Residue Swaps in a Minibinder Against UPF0235 Protein GX267_09580

The target is UPF0235 protein GX267_09580 from Fibrobacter sp., or possibly one domain of it.

Target sequence: MKNCSIEIRLKPRAKKDQIQLSEDGTLEVSVTSPPVDNKANQHLIKLLADKLDLPKRSLEIIRGEHCRNKVISVEGLSGDEIIQRLKQ
Starting binder: SIPLEELIEGIRDSIEYALEGDPYALEILGALIRPAEEILRRERRRISRRDIRALRRLIREARREAPKKTPEAVKRLIEIFSEILRILRRVARQ

Folding the sequences together gives this model.
């Protein structure tokens, strides 16, 4: 019913986990995990799921598995709801 | 199966990580081998016979280098994927 895609830029090997909206509207997600696809990608999904108060299964990387720029599908929230939770 | 343009972006990003001295450079670059093989099979009609031979040779060499786990192998993998990137960018512009 509610399904939304969000674009993010992943920053692996960061000093701390962090989710930030840049001035240009880009969602930057920092994770401490190394940029090995499985580790950083798994960490990304967990961090976003926790922030959005969703189960991990509701999130899926649908584009950019090997890229810094990724598209993630989110089941269960509208785009507006996602933005509101990320700002909290 | 990933789009050609997505693989191109992934190769570029992975080379950048490796050039920055990431300690996982071999694993990062090595993870591109299978996607590159898939693109080669899928996009053959868009690729000249000469470039197909070059890509096959480069992928084979990448498979030999990835297990070596040495700084020299990282340097070689960067060179290999830089050439693959150049070829795939040419294919994408067609």
């Amino acid at each position: 019913m509610k399904n939304c895609s969000i674009e993010i830029r992943l920053k692996p090997r960061a000093k701390k986990d962090q989710i930030q909206l840049s001035e240009d509207g880009t969602l930057e997600v920092s994770v401490t995990s190394p940029p090995v696809d499985n580790k950083a990608n798994q960490h990304l999904i967990k961090l976003l799921a926790d922030k959005l108060d969703l189960p991990k299964r509701s999130l899926e990387i649908i584009r950019g598995e090997h890229c810094r720029n990724k598209v993630i599908s989110v089941e269960g929230l509208s785009g507006d709801e996602i933005i509101q939770r990320l700002k909290q | 199966s990933i789009p050609l343009e997505e693989l191109i972006e992934g190769i570029r990003d992975s080379i950048e990580y490796a050039l920055e001295g990431d300690p996982y450079a071999l694993e990062i670059l090595g993870a591109l081998i299978r996607p590159a093989e898939e693109i080669l099979r899928r996009e053959r009609r868009r690729i000249s016979r000469r470039d197909i031979r070059a890509l096959r040779r480069l992928i084979r060499e990448a498979r030999r280098e990835a297990p070596k786990k040495t700084p020299e192998a990282v340097k070689r993998l960067i060179e290999i994927f830089s050439e693959i990137l150049r070829i795939l960018r040419r294919v994408a512009r067609q």

The structures here are predicted, and every verdict on binding is computed from the interfaces in those structures; nothing has been measured.

1. Glu9 lies on helix 1 of the binder. What follows from putting methionine in place of Glu9? The swap is predicted to be strongly damaging, so the starting design remains the running best. Glu9 packs against the target's Cys67 and hydrogen-bonds to its Asn69. With methionine, the modelled complex is too uncertain for its contacts to be read. Methionine is uncharged and a poor hydrogen-bonding partner, so losing the polar link to Asn69 may be part of the cause.

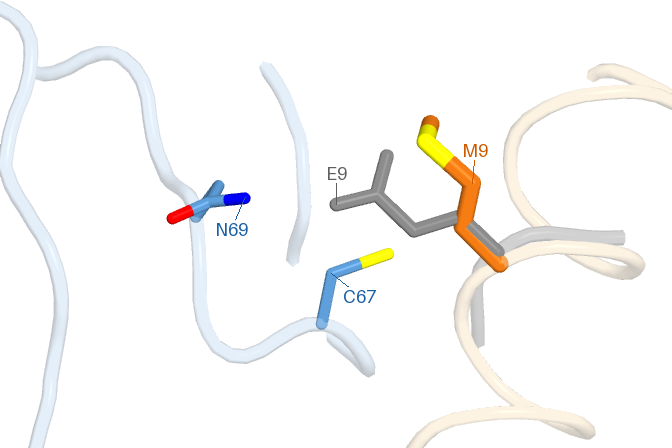
Methionine in place of Glu9, near the target's Cys67 and Asn69, with the old side chain gray, the new one orange and the target's residues blue. In every panel, a dashed line is a polar contact in that particular model; the description keeps to bonds found in a majority of the models.

2. Asp22 sits in the loop between helices 1 and 2. How does the design fare with glutamate in place of Asp22? It ranks far better, and this version becomes the running best. Both side chains form a salt bridge with the target's Arg13 and pack on its Pro35. Elsewhere, the binder's Glu20 gains a salt bridge with the target's Arg68, while its Pro23 loses its packing on Arg13. Glutamate keeps the negative charge on a longer side chain, which may suit Arg13 better, though the contacts at this position look the same.

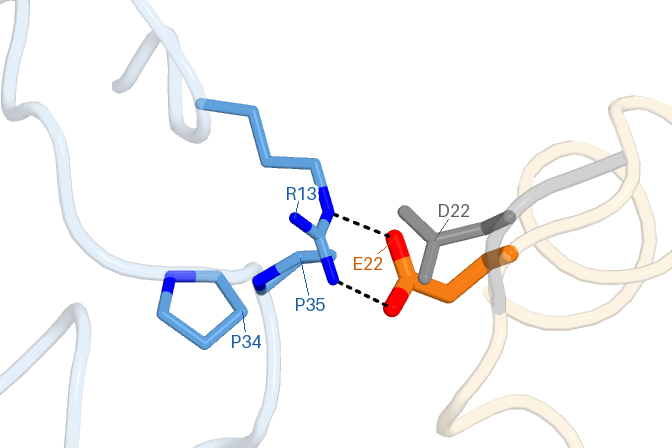
Glutamate in place of Asp22, with the target's Arg13, Pro34 and Pro35.

3. Leu29 is on helix 2. Does phenylalanine in place of Leu29 change the ranking? Yes: the design ranks worse, and the running best is kept. Neither side chain makes a steady contact with the target, and the one change nearby is a gain, with the binder's Pro23 now packing on the target's Arg13. The contacts therefore do not explain the result.

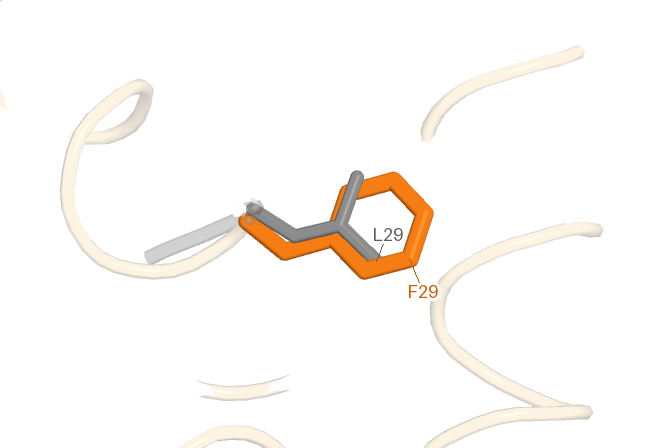
Phenylalanine in place of Leu29, with no target residue close enough to be drawn.

4. Glu16 is on helix 1. What is the effect of aspartate in place of Glu16? The swap is predicted to be tolerated, ranking about level with the running best, which stays unchanged. Glu16 forms a salt bridge with the target's Arg68; the shorter aspartate hardly reaches it. The binder's Pro23 gains packing on the target's Arg13. Since the binder's Glu20 still pairs with Arg68, the weakened contact may be partly covered.

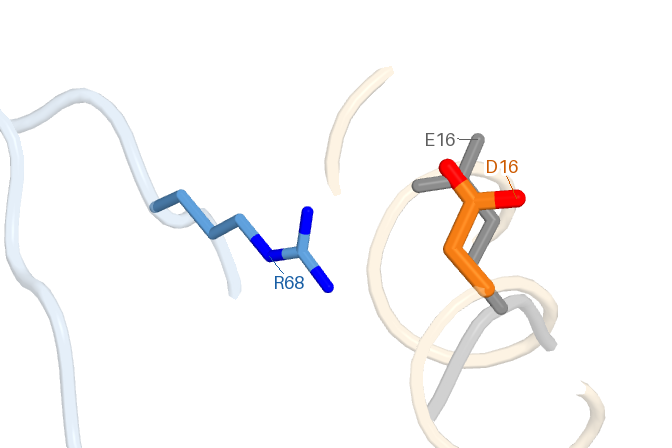
Aspartate in place of Glu16, beside the target's Arg68.

5. Leu32 is on helix 2. Would phenylalanine in place of Leu32 strengthen the design? No, predicted affinity falls, and the swap is not carried forward. Both side chains pack on the target's His66, so the direct contact survives. Away from the swap, the binder's Glu20 loses its salt bridge with the target's Arg68, and its Glu27 comes close to the target's Asp37, which is also negative. Those two charge changes may account for the drop.

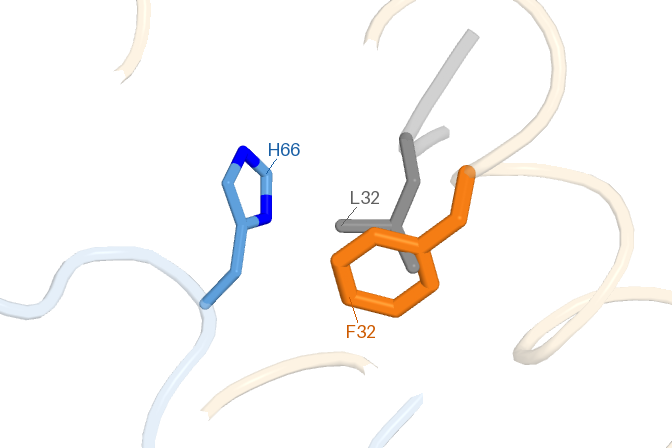
Phenylalanine in place of Leu32, next to the target's His66.

6. Back at helix 1, what does lysine in place of Glu16 do? It is predicted to be harmful, and the running best stands. Glu16's salt bridge with the target's Arg68 gives way to two positive charges near each other, and the binder's Glu20 loses its own salt bridge with the same arginine. Repulsion between like charges is the likely reason; the aspartate of round 4 at least kept the right sign.

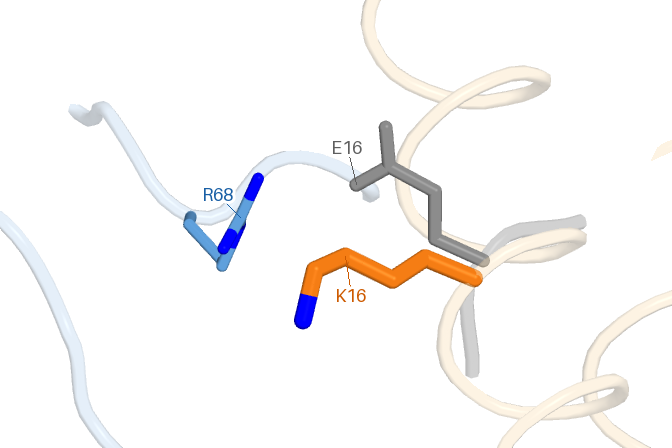
Lysine in place of Glu16, beside the target's Arg68.

7. Asp13 is also on helix 1. Is glutamate in place of Asp13 an improvement? It is expected to hurt, so the running best does not change. Glutamate keeps the hydrogen bond to the backbone of the target's Arg68 and the packing there, and even adds a salt bridge. Yet the binder's Tyr17 loses its packing on the target's Pro12 and Arg68, and Glu20 loses its salt bridge with Arg68. Two small gains, the binder's Tyr24 on the target's Lys39 and the binder's Pro35 on the target's His66, come with this. The longer side chain may disturb its neighbours more than its new salt bridge repays.

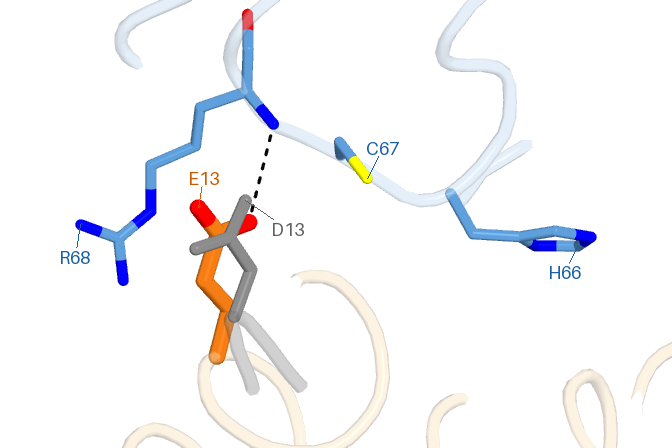
Glutamate in place of Asp13, with the target's His66, Cys67 and Arg68.

8. In the running best, Glu9 has a salt bridge with the target's Arg63 as well as its contacts with Cys67 and Asn69. Can glutamine in place of Glu9 stand in for it? The design ranks worse and is set aside. Glutamine still packs on Cys67, but the salt bridge and the hydrogen bond to Asn69 are gone. The binder's Pro3 gains packing on Arg63. Glutamine is nearly the same size but has no charge, so the lost pairing with Arg63 probably matters.

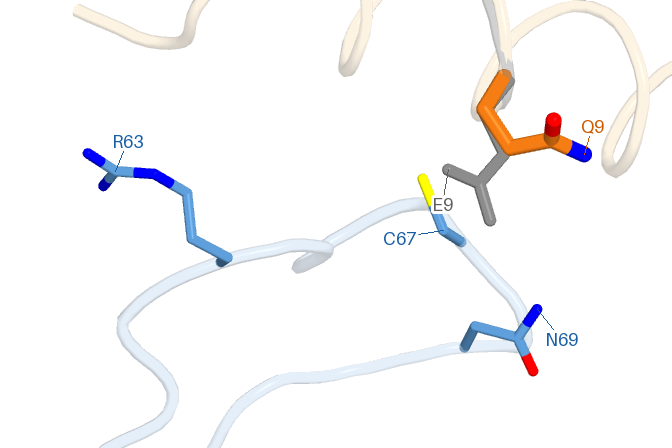
Glutamine in place of Glu9, with the target's Arg63, Cys67 and Asn69.

9. Ile28 is on helix 2. What becomes of the design with proline in place of Ile28? Predicted affinity falls, and the running best is retained. Ile28 packs on the target's Pro35 and Val36, whereas proline only grazes them. The binder's Glu22 also stops packing on the target's Pro35. Proline's smaller side chain probably leaves this greasy patch less well covered.

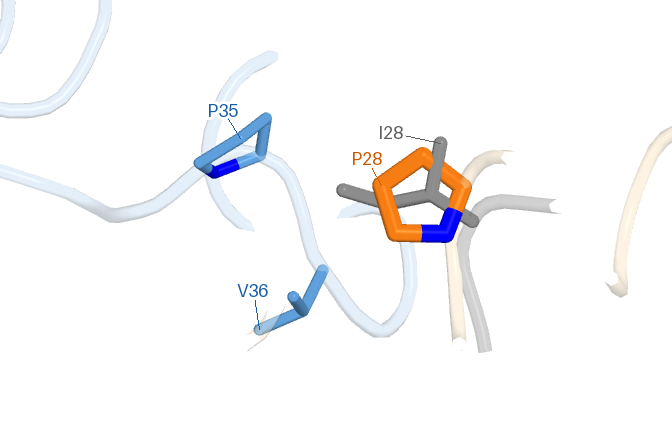
Proline in place of Ile28, near the target's Pro35 and Val36.

10. Position 22 now holds glutamate. Does it matter if glutamine goes in place of Glu22? It is predicted to be severely harmful, and Glu22 stays. The salt bridge with the target's Arg13 and the packing on its Pro35 shrink to a slight touch on Arg13. The binder's Pro23 and Tyr24 gain packing on Arg13, but Glu9 loses its hydrogen bond to the target's Asn69, and Tyr17 loses its packing on the target's Pro12 and Arg68. Removing the negative charge opposite Arg13 is the likeliest trigger.

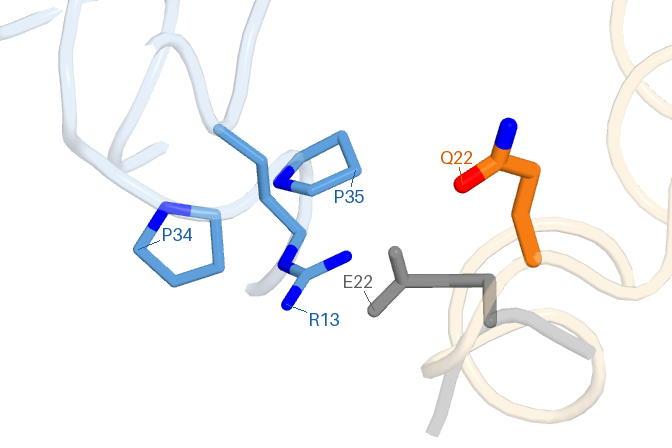
Glutamine in place of Glu22, with the target's Arg13, Pro34 and Pro35.

11. How does arginine in place of Glu9 compare? It ranks worse, and the running best holds. The salt bridge with the target's Arg63 and the hydrogen bond to Asn69 both vanish, leaving a faint contact with Cys67, while the binder's Pro3 packs on Arg63. Arginine carries the same charge as Arg63, so it cannot replace the pairing that glutamate offers.

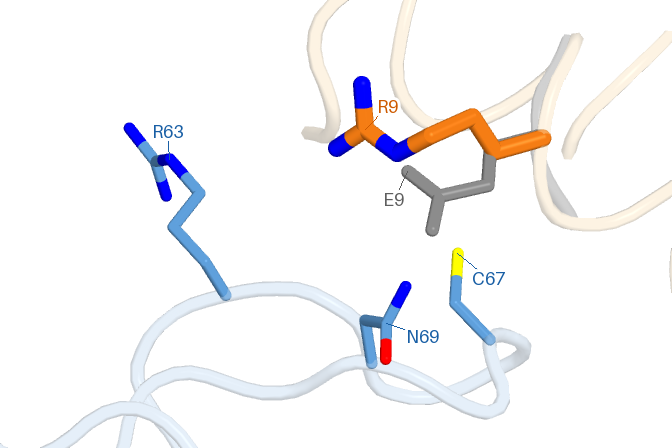
Arginine in place of Glu9, with the target's Arg63, Cys67 and Asn69.

12. Could an aromatic ring serve at this position, with tyrosine in place of Glu9? The swap is predicted to be heavily damaging, and it is dropped. Tyrosine makes only slight contact with the target's Cys67 and keeps neither the salt bridge with Arg63 nor the hydrogen bond to Asn69. It is bulky and carries no negative charge, so the loss of charge pairing is again a plausible reason.

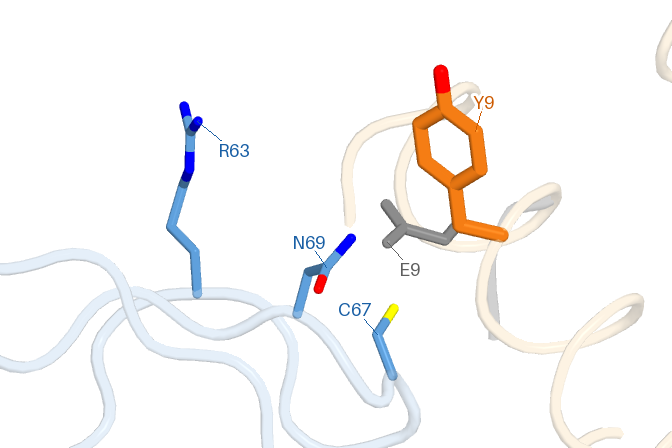
Tyrosine in place of Glu9, with the target's Arg63, Cys67 and Asn69.

13. The binder has its own Pro35, on helix 2. What if valine goes in place of Pro35? Predicted affinity falls sharply, and the running best is unchanged. The binder's Pro35 has only a marginal contact with the target's His66, and valine has no steady one. The binder's Leu32 also loses its packing on His66, while its Pro23 gains packing on the target's Arg13. The loss around His66 may contribute, but it seems small for so large a fall.

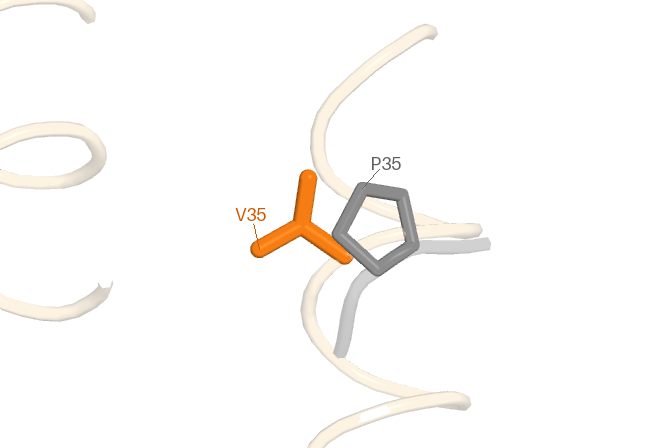
Valine in place of the binder's Pro35, with the old binder laid onto the new pose and no target residue close enough to be drawn.

14. Is leucine in place of Ile28 a neutral exchange? Not by prediction: the design ranks worse, and isoleucine is kept. Both side chains pack on the target's Pro35 and Val36. The binder's Pro23 gains packing on the target's Arg13, but Glu20 loses its salt bridge with the target's Arg68. The two side chains are equally greasy and differ only in shape, so the lost salt bridge is the clearer clue.

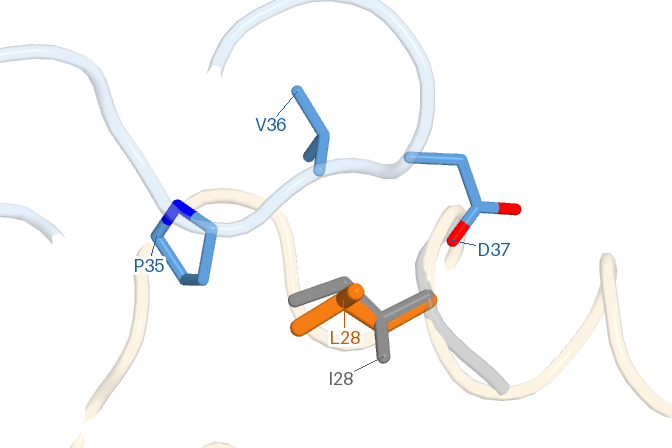
Leucine in place of Ile28, with the target's Pro35, Val36 and Asp37.

15. Glu27 is on helix 2. What does lysine in place of Glu27 bring? It is predicted to be advantageous: the design ranks better and becomes the running best, now carrying both Glu22 and Lys27. Glu27 has only a light contact with the target's Val36. Lysine packs on Val36 and Asp37 and forms a salt bridge with Asp37. Opposite charges now face each other, which probably explains the gain.

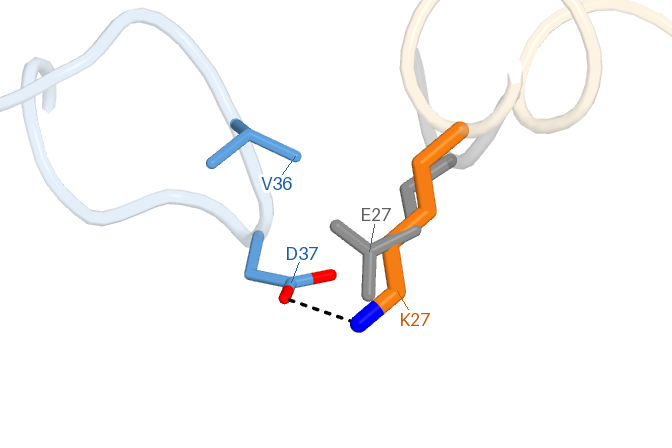
Lysine in place of Glu27, with the target's Val36 and Asp37.

16. Pro23 is in the loop, where it packs on the target's Arg13. Does glutamine in place of Pro23 cost anything? Little or nothing: it is predicted to be harmless, ranking about the same, and the running best is kept. Glutamine scarcely meets Arg13, which suggests that proline's packing there contributes little.

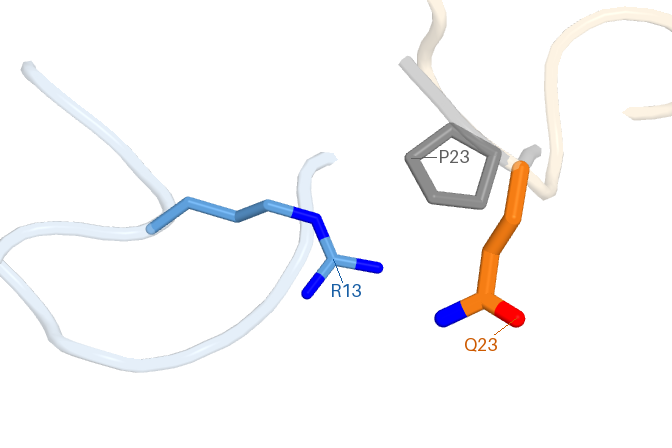
Glutamine in place of Pro23, near the target's Arg13.

17. With Lys27 in place, is glutamine in place of Glu22 any easier to accept? It is still expected to hurt badly, and the running best remains. Glu22 packs on the target's Arg13 and Pro35 and forms a salt bridge with Arg13. Glutamine keeps only a hydrogen bond to Arg13. An uncharged partner seems a poor substitute for a negative one, as in round 10.

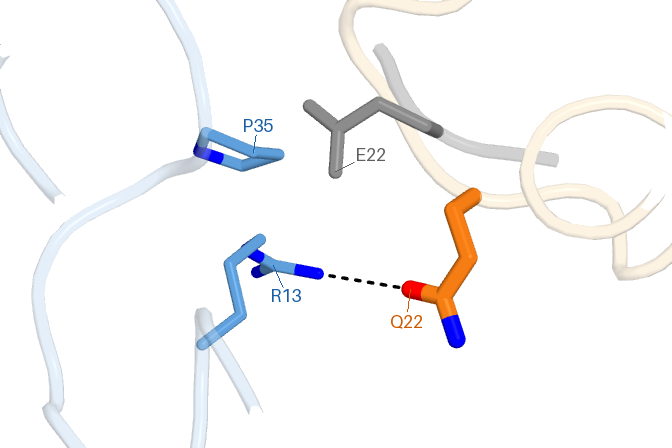
Glutamine in place of Glu22, in the binder carrying Lys27, with the target's Arg13 and Pro35.

18. What about a much smaller side chain, alanine in place of Pro23? The design ranks about level with the running best, which is not replaced. Alanine has only a trace of contact with the target's Arg13. That fits the inference from round 16 that little depends on this packing.

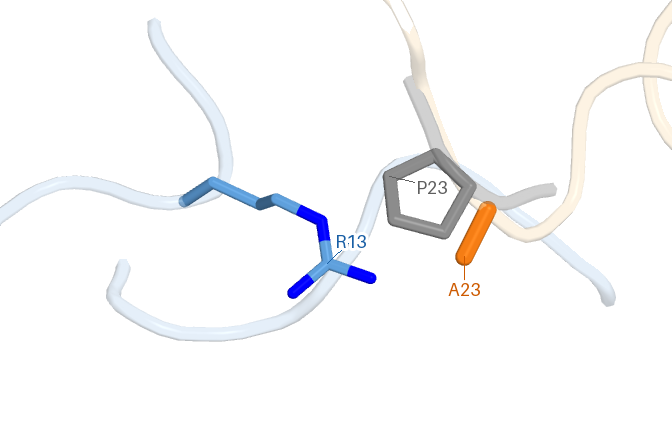
Alanine in place of Pro23, near the target's Arg13.

19. Does a positive charge at the same place, lysine in place of Pro23, upset the interface? Predicted affinity holds about steady, and the running best stays as it is. Lysine shares its charge with the target's Arg13 but hardly contacts it, so any repulsion is probably weak.

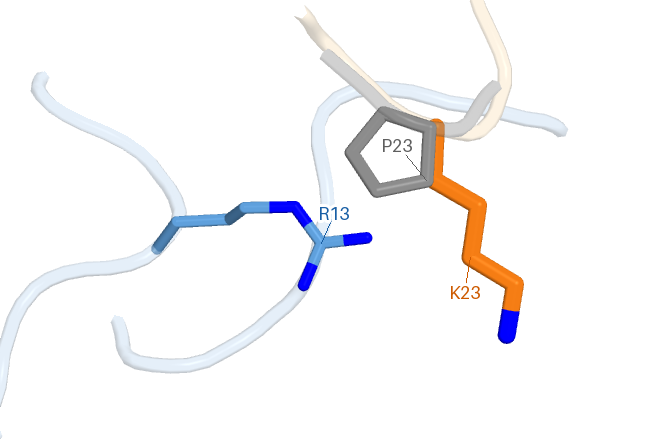
Lysine in place of Pro23, near the target's Arg13.

The overall best is the design from round 15, with glutamate in place of Asp22 and lysine in place of Glu27. It ranks far better than the starting design.

Final binder: SIPLEELIEGIRDSIEYALEGEPYALKILGALIRPAEEILRRERRRISRRDIRALRRLIREARREAPKKTPEAVKRLIEIFSEILRILRRVARQ

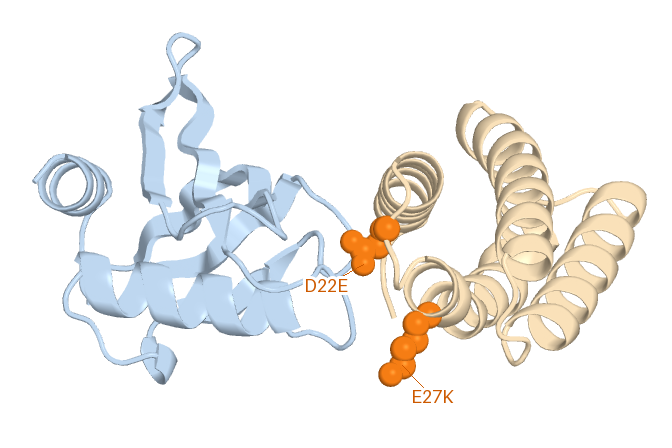
The whole final complex, with the target pale blue, the binder pale orange and the side chains that differ from the start shown as orange spheres.

What does this target want from a binder? Above all, the predictions favor charges that answer its own. Position 22 needs glutamate facing the target's Arg13: aspartate ranks far lower, and glutamine fails twice. Position 9 also needs glutamate, near Arg63, Cys67 and Asn69; methionine, glutamine, arginine and tyrosine all rank worse. Position 27 favors lysine, which pairs with Asp37.

Around the target's Arg68, position 16 accepts either acid but not lysine, while position 13 favors aspartate over the longer glutamate. Glu20 is never swapped itself, but its salt bridge with Arg68 disappears in several of the lower-ranked designs, so it seems worth protecting.

On helix 2, the greasy positions are particular. Isoleucine is favored at 28, against the target's Pro35 and Val36, and leucine at 32, against His66. Leucine at 29 and proline at 35 are also best kept, though the contacts do not fully say why. Position 23 is the permissive one, taking proline, glutamine, alanine or lysine about equally well. Glu6, Tyr17 and Tyr24 touch the target too, but no swap tests them.

What to avoid is a positive charge beside the target's arginines at positions 9 and 16, a neutral side chain where an acid pairs with Arg13 or Arg63, and the assumption that a similar or larger greasy side chain will do just as well.